Interviewer: The starting design is an antibody Fv against dihydroneopterin aldolase from Succinimonas.
The target reads: MTADMKAETAAESRADLGLAAEPDAVIIRDLTLNCILGILPEERVNPQRVICSAELYTDLSRALTHDDIAETMNYARAAEIISAVAGAQKAGTAEYLTGRIIAALREEFGARLQGIQLEIRKPDILPGTTVAGVRVKRMFRGGND
The Fv reads: VH: EVQLVESGGGLIQPGGSLRLSCAASGLTLSDKFIHWVRQAPGKGLEWVSVLFGEVLIHYADSVKGRFTISRNNSKNTLYLQMNSLRAEDTAIYYCARLSSENGYSWGQGTLVTVSS VL: DIQMTQSPSSVSASVGDRVTITCRASQGVSNYFAWYQQKPGKAPQLLIYAASSLQSGVPPRFSGSGSGTDFTLTITSLQPEDFASYYCQQSHSIFPRTFGGGTKVEIK

Co-folded model of the target and the binder:
Amino acid sequence: MTADMKAETAAESRADLGLAAEPDAVIIRDLTLNCILGILPEERVNPQRVICSAELYTDLSRALTHDDIAETMNYARAAEIISAVAGAQKAGTAEYLTGRIIAALREEFGARLQGIQLEIRKPDILPGTTVAGVRVKRMFRGGND
Amino acid sequence: EVQLVESGGGLIQPGGSLRLSCAASGLTLSDKFIHWVRQAPGKGLEWVSVLFGEVLIHYADSVKGRFTISRNNSKNTLYLQMNSLRAEDTAIYYCARLSSENGYSWGQGTLVTVSS
Amino acid sequence: DIQMTQSPSSVSASVGDRVTITCRASQGVSNYFAWYQQKPGKAPQLLIYAASSLQSGVPPRFSGSGSGTDFTLTITSLQPEDFASYYCQQSHSIFPRTFGGGTKVEIK
């Protein structure tokens, strides 16, 4: 056995020992929403531009070798859900909106959603090109109810 | 294990009102997409409404403005308030969770009859 | 809304026959598509999800195929207990989910 084979085996062993390999993801970048979000008086009555980015963690191993939609996650349906929740929630905080979106995506996608990273930005709330927002990452243990 | 039990159906005259209930056991309704689906006698299935969380609500065009979906979390019960009832609203009304990813469940249905 | 056109509306067949039911969506639904069985006086029961996956407890004589807009339910050897109505449903859009008009399978 060559040293190169031993090195590759060691790298695979670290991954097998539960050191975090980044999971595969289905991505939504910069979904534009027009929704009520915030606690300021003008925010309570005027929809604002809100930008949502999501990474939906799921095992894409089979999707990489089989052209079957059942092996992946429907990002269009995910975007539909994100838009519907944001439009309906009229949340006071981006943190609360993030939590509602995560709950909805977990219900829709079930155990196939191994985790999510979600970012909500309010690009127009601060002067100039300054953007404020929140980013939440949650990994699930499998199975939900 | 999961049970959805509808109630509140009955005979009502056109223009009247009824409130249907769907009591759940074996699952918590608050973070589920729970639907109302109806079936007129001898006809097919028609989606009516969905609720998720406190405020995410959609209605079929045929009932919009007349029906209101809601939930009481402490009673784990979904409601459908039906106002301005019409003869074409006559149906068995089911509550249902329609996702195989998280399991599916249908109640047994409750009959609403709207006639003079 | 995505319209689901199901055919035939009814079929009369003998035990052991092969029965085929079709459903067409007015736009692509990929495999976000299900078949339900409903016996008289009972709630619908899920038969097939994701276009082709059998729900637990469903006999292997049932099969689903298709993707996109055209879907087929096949019963390869009709049994007396298969006498029921069958409905297709799309779940590509969940606002709203829509059903086909149904197919009544009658044993001759």
How does it sit?

Designer: Mostly across the target's helices. VH Phe33 and Phe52 cover Ala104, while VH Asp31 and Arg97 form salt bridges with Arg100 and Glu107. VL lies along the stretch from Arg77 to Ala84. Numbering is sequential along each chain, and residues without a VH or VL label are the target's. Every structure and outcome here is computed, not measured.

Interviewer: The first design combines VH Leu56Phe, VH Glu101Gln and VL Ile94Phe. The leucine touches Ala84 and Val85, the glutamate Phe109 and Arg112, and the isoleucine Ile81. How does the interaction change?

Designer: It is predicted to be greatly diminished. VH Phe56 adds Ala88 and VL Phe94 keeps Ile81, but VH Gln101 only grazes Glu108. Added bulk or lost charge could be responsible; the replacements can't be separated.

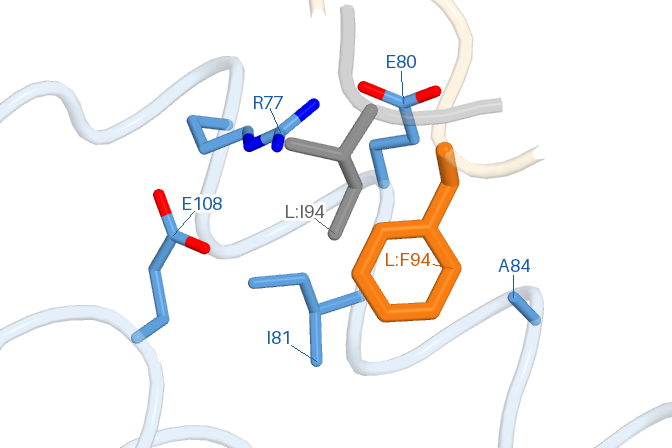
VL Ile94Phe near Glu80, Ile81 and Ala84, with the old side chain gray, the new one orange and target residues blue. Throughout, dashed lines are the polar contacts of just the one model drawn; the text counts only contacts that most of the models share.

Interviewer: Take VH Leu56Ile, VH Asn102Ser and VL His92Lys. The leucine rests on Ala84 and Val85, the asparagine hydrogen-bonds to Glu107, and the histidine skims Asn74, Arg77 and Glu80. Would this beat the starting design?

Designer: Most likely, yes, and it becomes the incumbent. VH Ser102 keeps a hydrogen bond to Glu107's backbone, while VH Ile56 and VL Lys92 make only faint contact. Elsewhere, VH Asp31 gains Ala103 and VH Phe52 trades Glu107 for Arg100. The Fv may settle more comfortably, but no single replacement can take the credit.

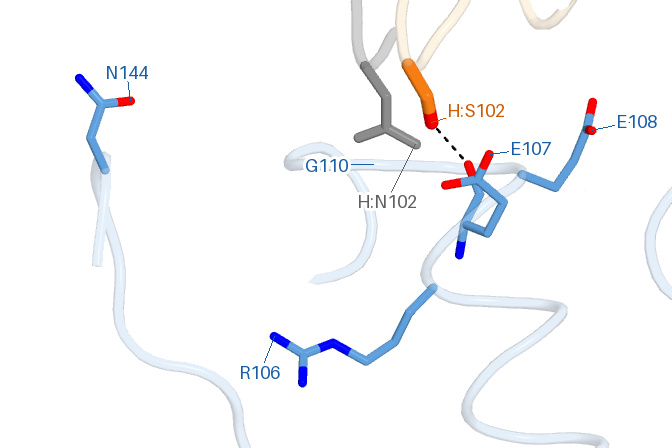
VH Asn102Ser beside Arg106, Glu107 and Glu108.

Interviewer: VH Phe33 lies against Ala104 and Glu107. Does VH Phe33Pro gain or lose affinity?

Designer: It loses a great deal of predicted affinity, and the Fv has no reliable placement. Proline removes the aromatic cover over Ala104 and constrains the CDR-H1 backbone; either could matter.

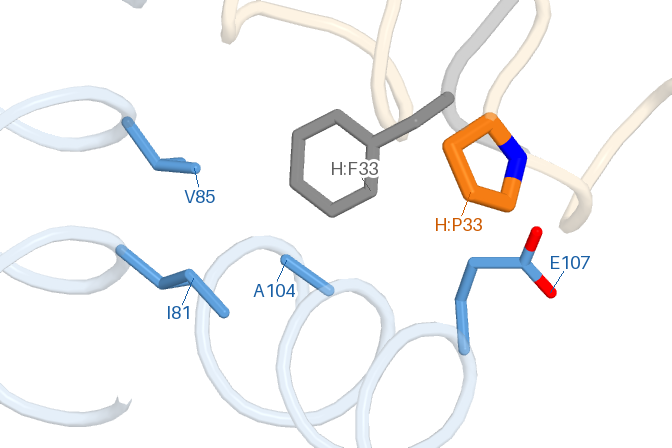
VH Phe33Pro laid onto the earlier design's pose, near Ala104 and Glu107.

Interviewer: Suppose VH Phe33Pro comes with VH His58Phe and VH Glu101Gly. The histidine has no stable contact, while the glutamate touches Glu108 and Phe109 and pairs with Arg112. Would binding differ?

Designer: Yes, it is expected to be far weaker, again without a dependable pose. The proline does that by itself, so we learn little about its companions.

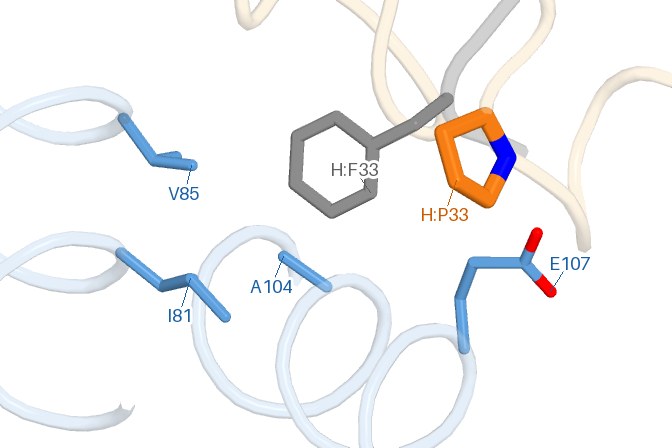
VH Phe33Pro with Ile81, Val85, Ala104 and Glu107, the variant overlaid on the earlier design's pose.

Interviewer: VL Val29, in CDR-L1, makes no lasting contact. Which way does affinity move with VL Val29Ile?

Designer: In the prediction it stays put, so the incumbent stands. The isoleucine doesn't engage the target either, though VL Phe95 gains a backbone hydrogen bond to Glu80. There seems to be room for the extra carbon, but no use for it.

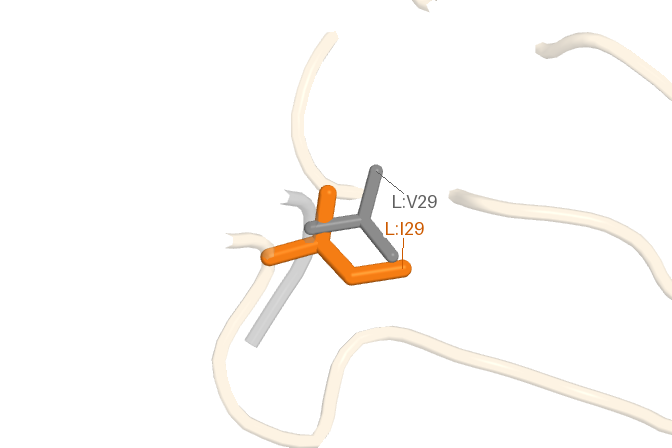
VL Val29Ile, with no target residue close enough to draw.

Interviewer: What does VH Glu101Gly do alone, removing the side chain that meets Glu108, Phe109 and Arg112?

Designer: It leaves the modelled interaction about the same, and isn't kept. The glycine makes a backbone-to-backbone hydrogen bond with Glu108, and VL Ile94 and Phe95 gain backbone bonds to Glu80. These may compensate, or the Arg112 salt bridge may be worth little, as is common when water competes for the charges.

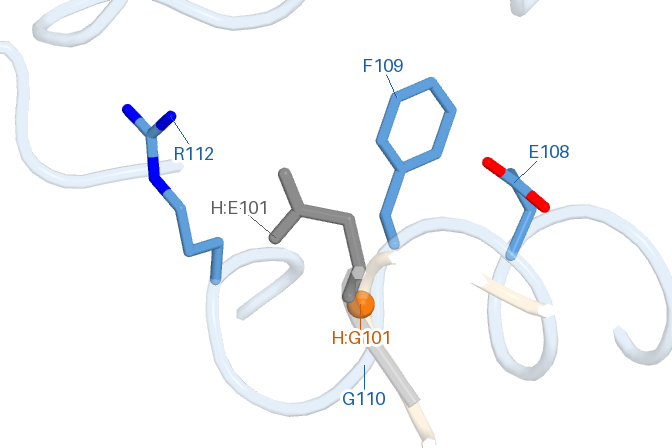
VH Glu101Gly near Glu108, Phe109 and Arg112.

Interviewer: VH Leu98 is in CDR-H3 but has no regular target contact. Would VH Leu98Ile beat the incumbent?

Designer: Probably not; they'd be even. The isoleucine also stays off the target, and VL Tyr32 picks up Ile69 without evident benefit. Either hydrophobic isomer appears to serve.

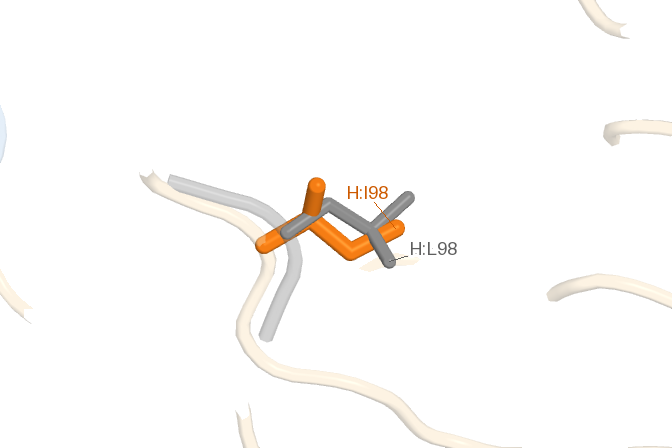
VH Leu98Ile, with no target residue within drawing range.

Interviewer: Consider VH Ser99Val, VL Ser93Lys and VL Arg97Ser. The VH serine brushes Glu107 and Glu108, and the VL serine Glu80. The arginine pairs with Glu108 but sits near the like-charged Arg77. Is affinity gained or lost?

Designer: Predicted affinity falls sharply, and no trustworthy pose emerges. Losing the Glu108 salt bridge is one plausible cause, and crowding where the small serines sat is another. This design can't distinguish them.

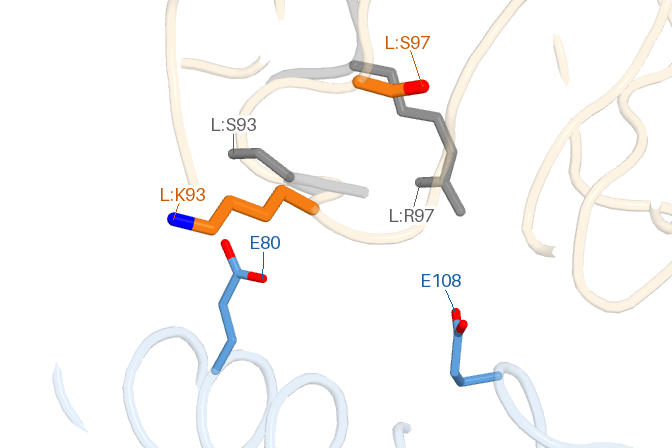
VL Arg97Ser and VL Ser93Lys with Glu80 and Glu108.

Interviewer: VH Phe52, in CDR-H2, presses on Arg100, Ala103 and Ala104. Would VH Phe52Tyr bind any differently?

Designer: Yes, far more weakly by the prediction, with no settled placement. Tyrosine adds only a hydroxyl, which suggests a snug, nonpolar site with no room or partner for it.

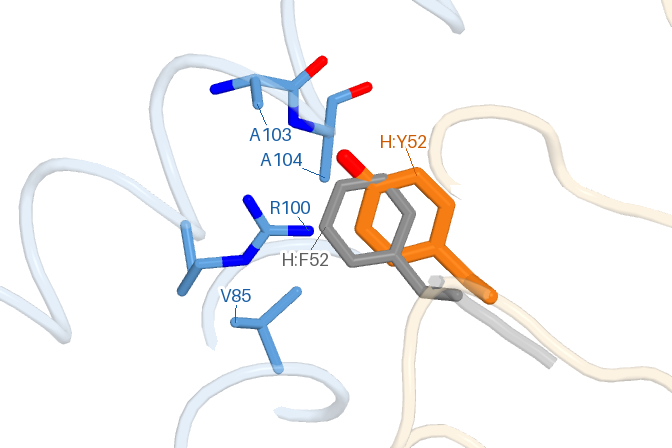
VH Phe52Tyr among Val85, Arg100, Ala103 and Ala104.

Interviewer: And VH Phe52Asp, putting a negative charge where that ring meets Arg100 and the alanines? Which way does affinity go?

Designer: Steeply downward, as computed. The aspartate forms a salt bridge with Arg100, but VH Asp31 loses its own, and position 52 no longer covers the alanines. Apparently the design just swaps Arg100's partner while giving up hydrophobic packing.

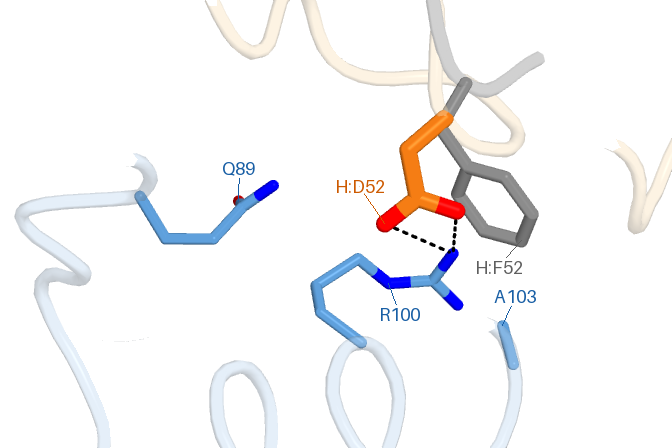
VH Phe52Asp near Gln89, Arg100 and Ala103, with the old binder laid onto the new pose.

Interviewer: VL Tyr32 hydrogen-bonds to Asn74 and leans on Arg77. How does VL Tyr32Gln alter the interaction?

Designer: It is predicted to be essentially unaltered, and the tyrosine stays. The glutamine hydrogen-bonds to Arg77 instead. This polar patch seems to accept either arrangement, without needing a ring.

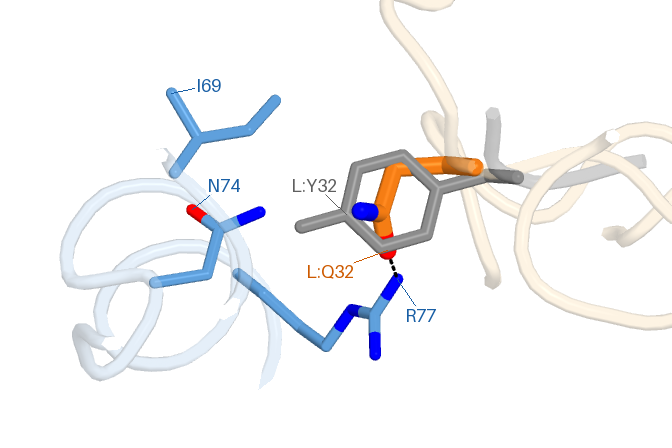
VL Tyr32Gln beside Ile69, Asn74 and Arg77.

Interviewer: VH Ile56 only just reaches Ala88. Would VH Ile56Ser outdo the incumbent?

Designer: Probably not; it would fall short. The serine hydrogen-bonds to Gln89, but VH Ile57 comes off Ala84, and VL Phe95 off Glu80 and Ile81. The isoleucine's bulk may support neighbouring packing more than its own light contact suggests.

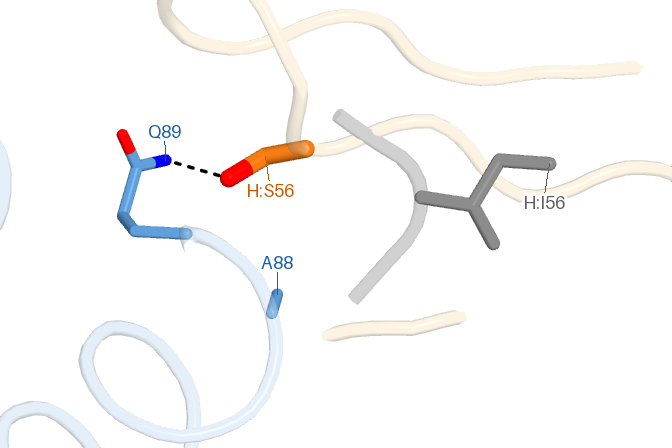
VH Ile56Ser next to Ala88 and Gln89.

Interviewer: VH Phe52Asn puts a neutral amide in place of the ring on Arg100, Ala103 and Ala104. Gain or loss?

Designer: A large predicted loss, with no convincing pose. Tyrosine, aspartate and asparagine all bring polar groups here, so the likeliest reading is that this patch wants a wholly nonpolar side chain.

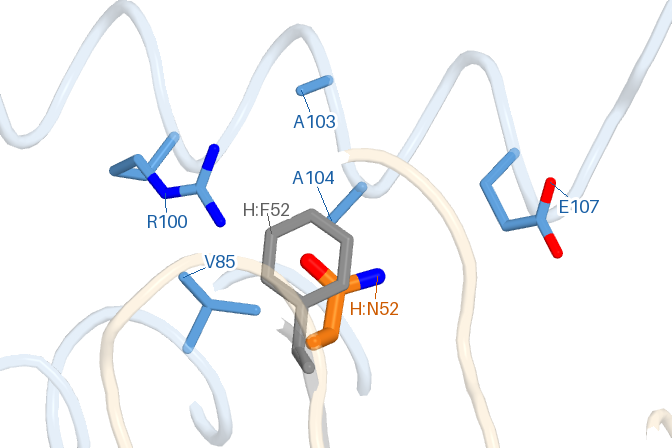
VH Phe52Asn laid onto the earlier design's pose, near Arg100, Ala103 and Ala104.

Interviewer: VL Pro96, in CDR-L3, has no consistent contact with the target. Would VL Pro96Ile change binding?

Designer: Yes, it is expected to bind more strongly, and this becomes the incumbent. The isoleucine doesn't engage the target either. Instead, VH Leu27 reaches Asp145 and VH Lys32 packs on Asn144 and Asp145, while VH Val55 leaves Ala88, VH Ile57 leaves Ala84 and VH Ser30 loses its bond to Arg100. Removing proline may relax the loop and let the Fv shift, though the contacts don't establish why.

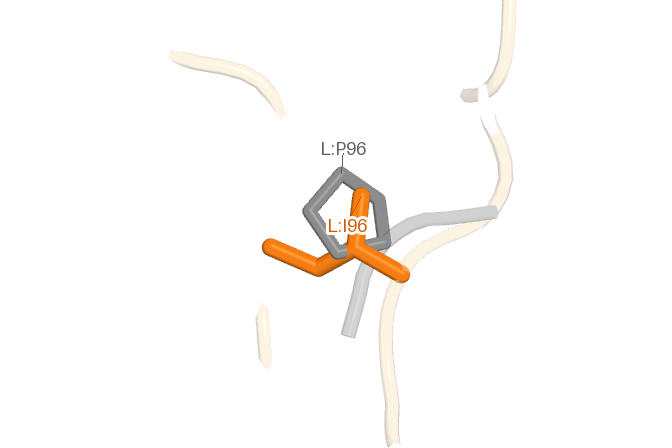
VL Pro96Ile, with the old binder laid onto the new pose and no target residue near enough to draw.

Interviewer: In this incumbent, VH Leu98 still lacks a stable contact. Where does VH Leu98Ile take affinity now?

Designer: Nowhere, by the prediction, so the leucine remains. The isoleucine again stays clear of the target, and its different branching seems unimportant in either background.

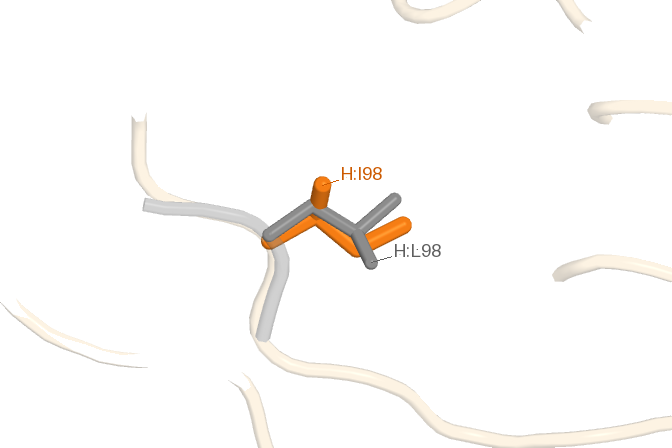
VH Leu98Ile, with no target residue nearby to show.

Interviewer: VL Ile94 nestles against Glu80, Ile81 and Ala84. What does VL Ile94Leu do to the interaction?

Designer: The modelled interaction is diminished, and the isoleucine stays. Leucine keeps Glu80 and Ile81 but trades Ala84 for Arg77, and VH Leu27 and Lys32 lose their packing on the target's tail. Isoleucine branches closer to the backbone, which probably fits this helix better and steadies the whole Fv.

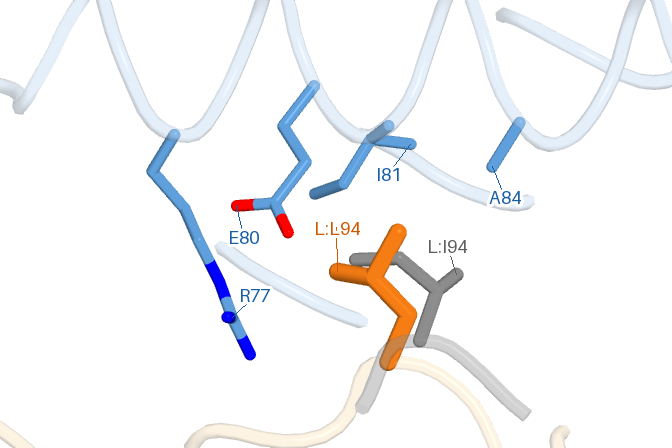
VL Ile94Leu against Arg77, Glu80, Ile81 and Ala84.

Interviewer: Which design comes out best overall?

Designer: The one carrying VH Leu56Ile, VH Asn102Ser, VL His92Lys and VL Pro96Ile. It has a confident modelled interface and is predicted to bind far better than the start.
It reads: VH: EVQLVESGGGLIQPGGSLRLSCAASGLTLSDKFIHWVRQAPGKGLEWVSVLFGEVIIHYADSVKGRFTISRNNSKNTLYLQMNSLRAEDTAIYYCARLSSESGYSWGQGTLVTVSS VL: DIQMTQSPSSVSASVGDRVTITCRASQGVSNYFAWYQQKPGKAPQLLIYAASSLQSGVPPRFSGSGSGTDFTLTITSLQPEDFASYYCQQSKSIFIRTFGGGTKVEIK

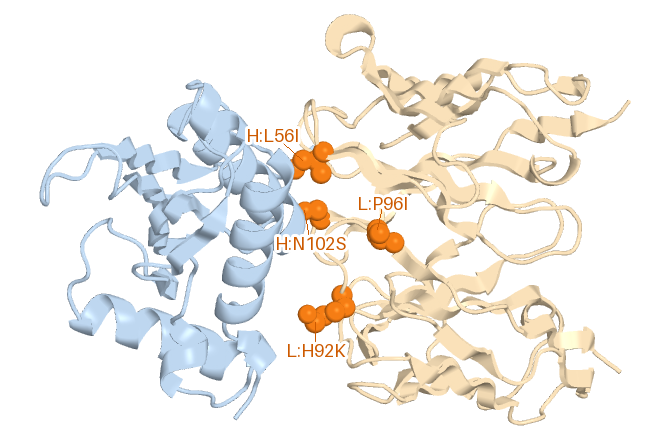
The whole final complex, with the target pale blue, the binder pale orange and side chains that differ from the start as orange spheres.

Interviewer: So what does this target want from a binder?

Designer: The predictions favor well-fitted nonpolar side chains on its helices: phenylalanines at VH 33 and 52 over Ala104, isoleucine at VH 56 against Val85 and Ala88, and isoleucine at VL 94 against Ile81 and Ala84, with VL Phe95 alongside. Behind that surface, they prefer isoleucine to proline at VL 96.

Polar partners surround this core, though their individual worth is untested. VH Asp31 pairs with Arg100, VH Arg97 with Glu107 and Asp145, and VL Lys92 with Glu80, while VH Ser99 and Ser102 hydrogen-bond to Glu107's backbone. VH 101 and VL 32 look more forgiving.

The predictions argue against proline at VH 33, polar groups at VH 52, serine at VH 56 and leucine at VL 94. Above all, they discourage giving up hydrophobic packing for a new hydrogen bond or salt bridge.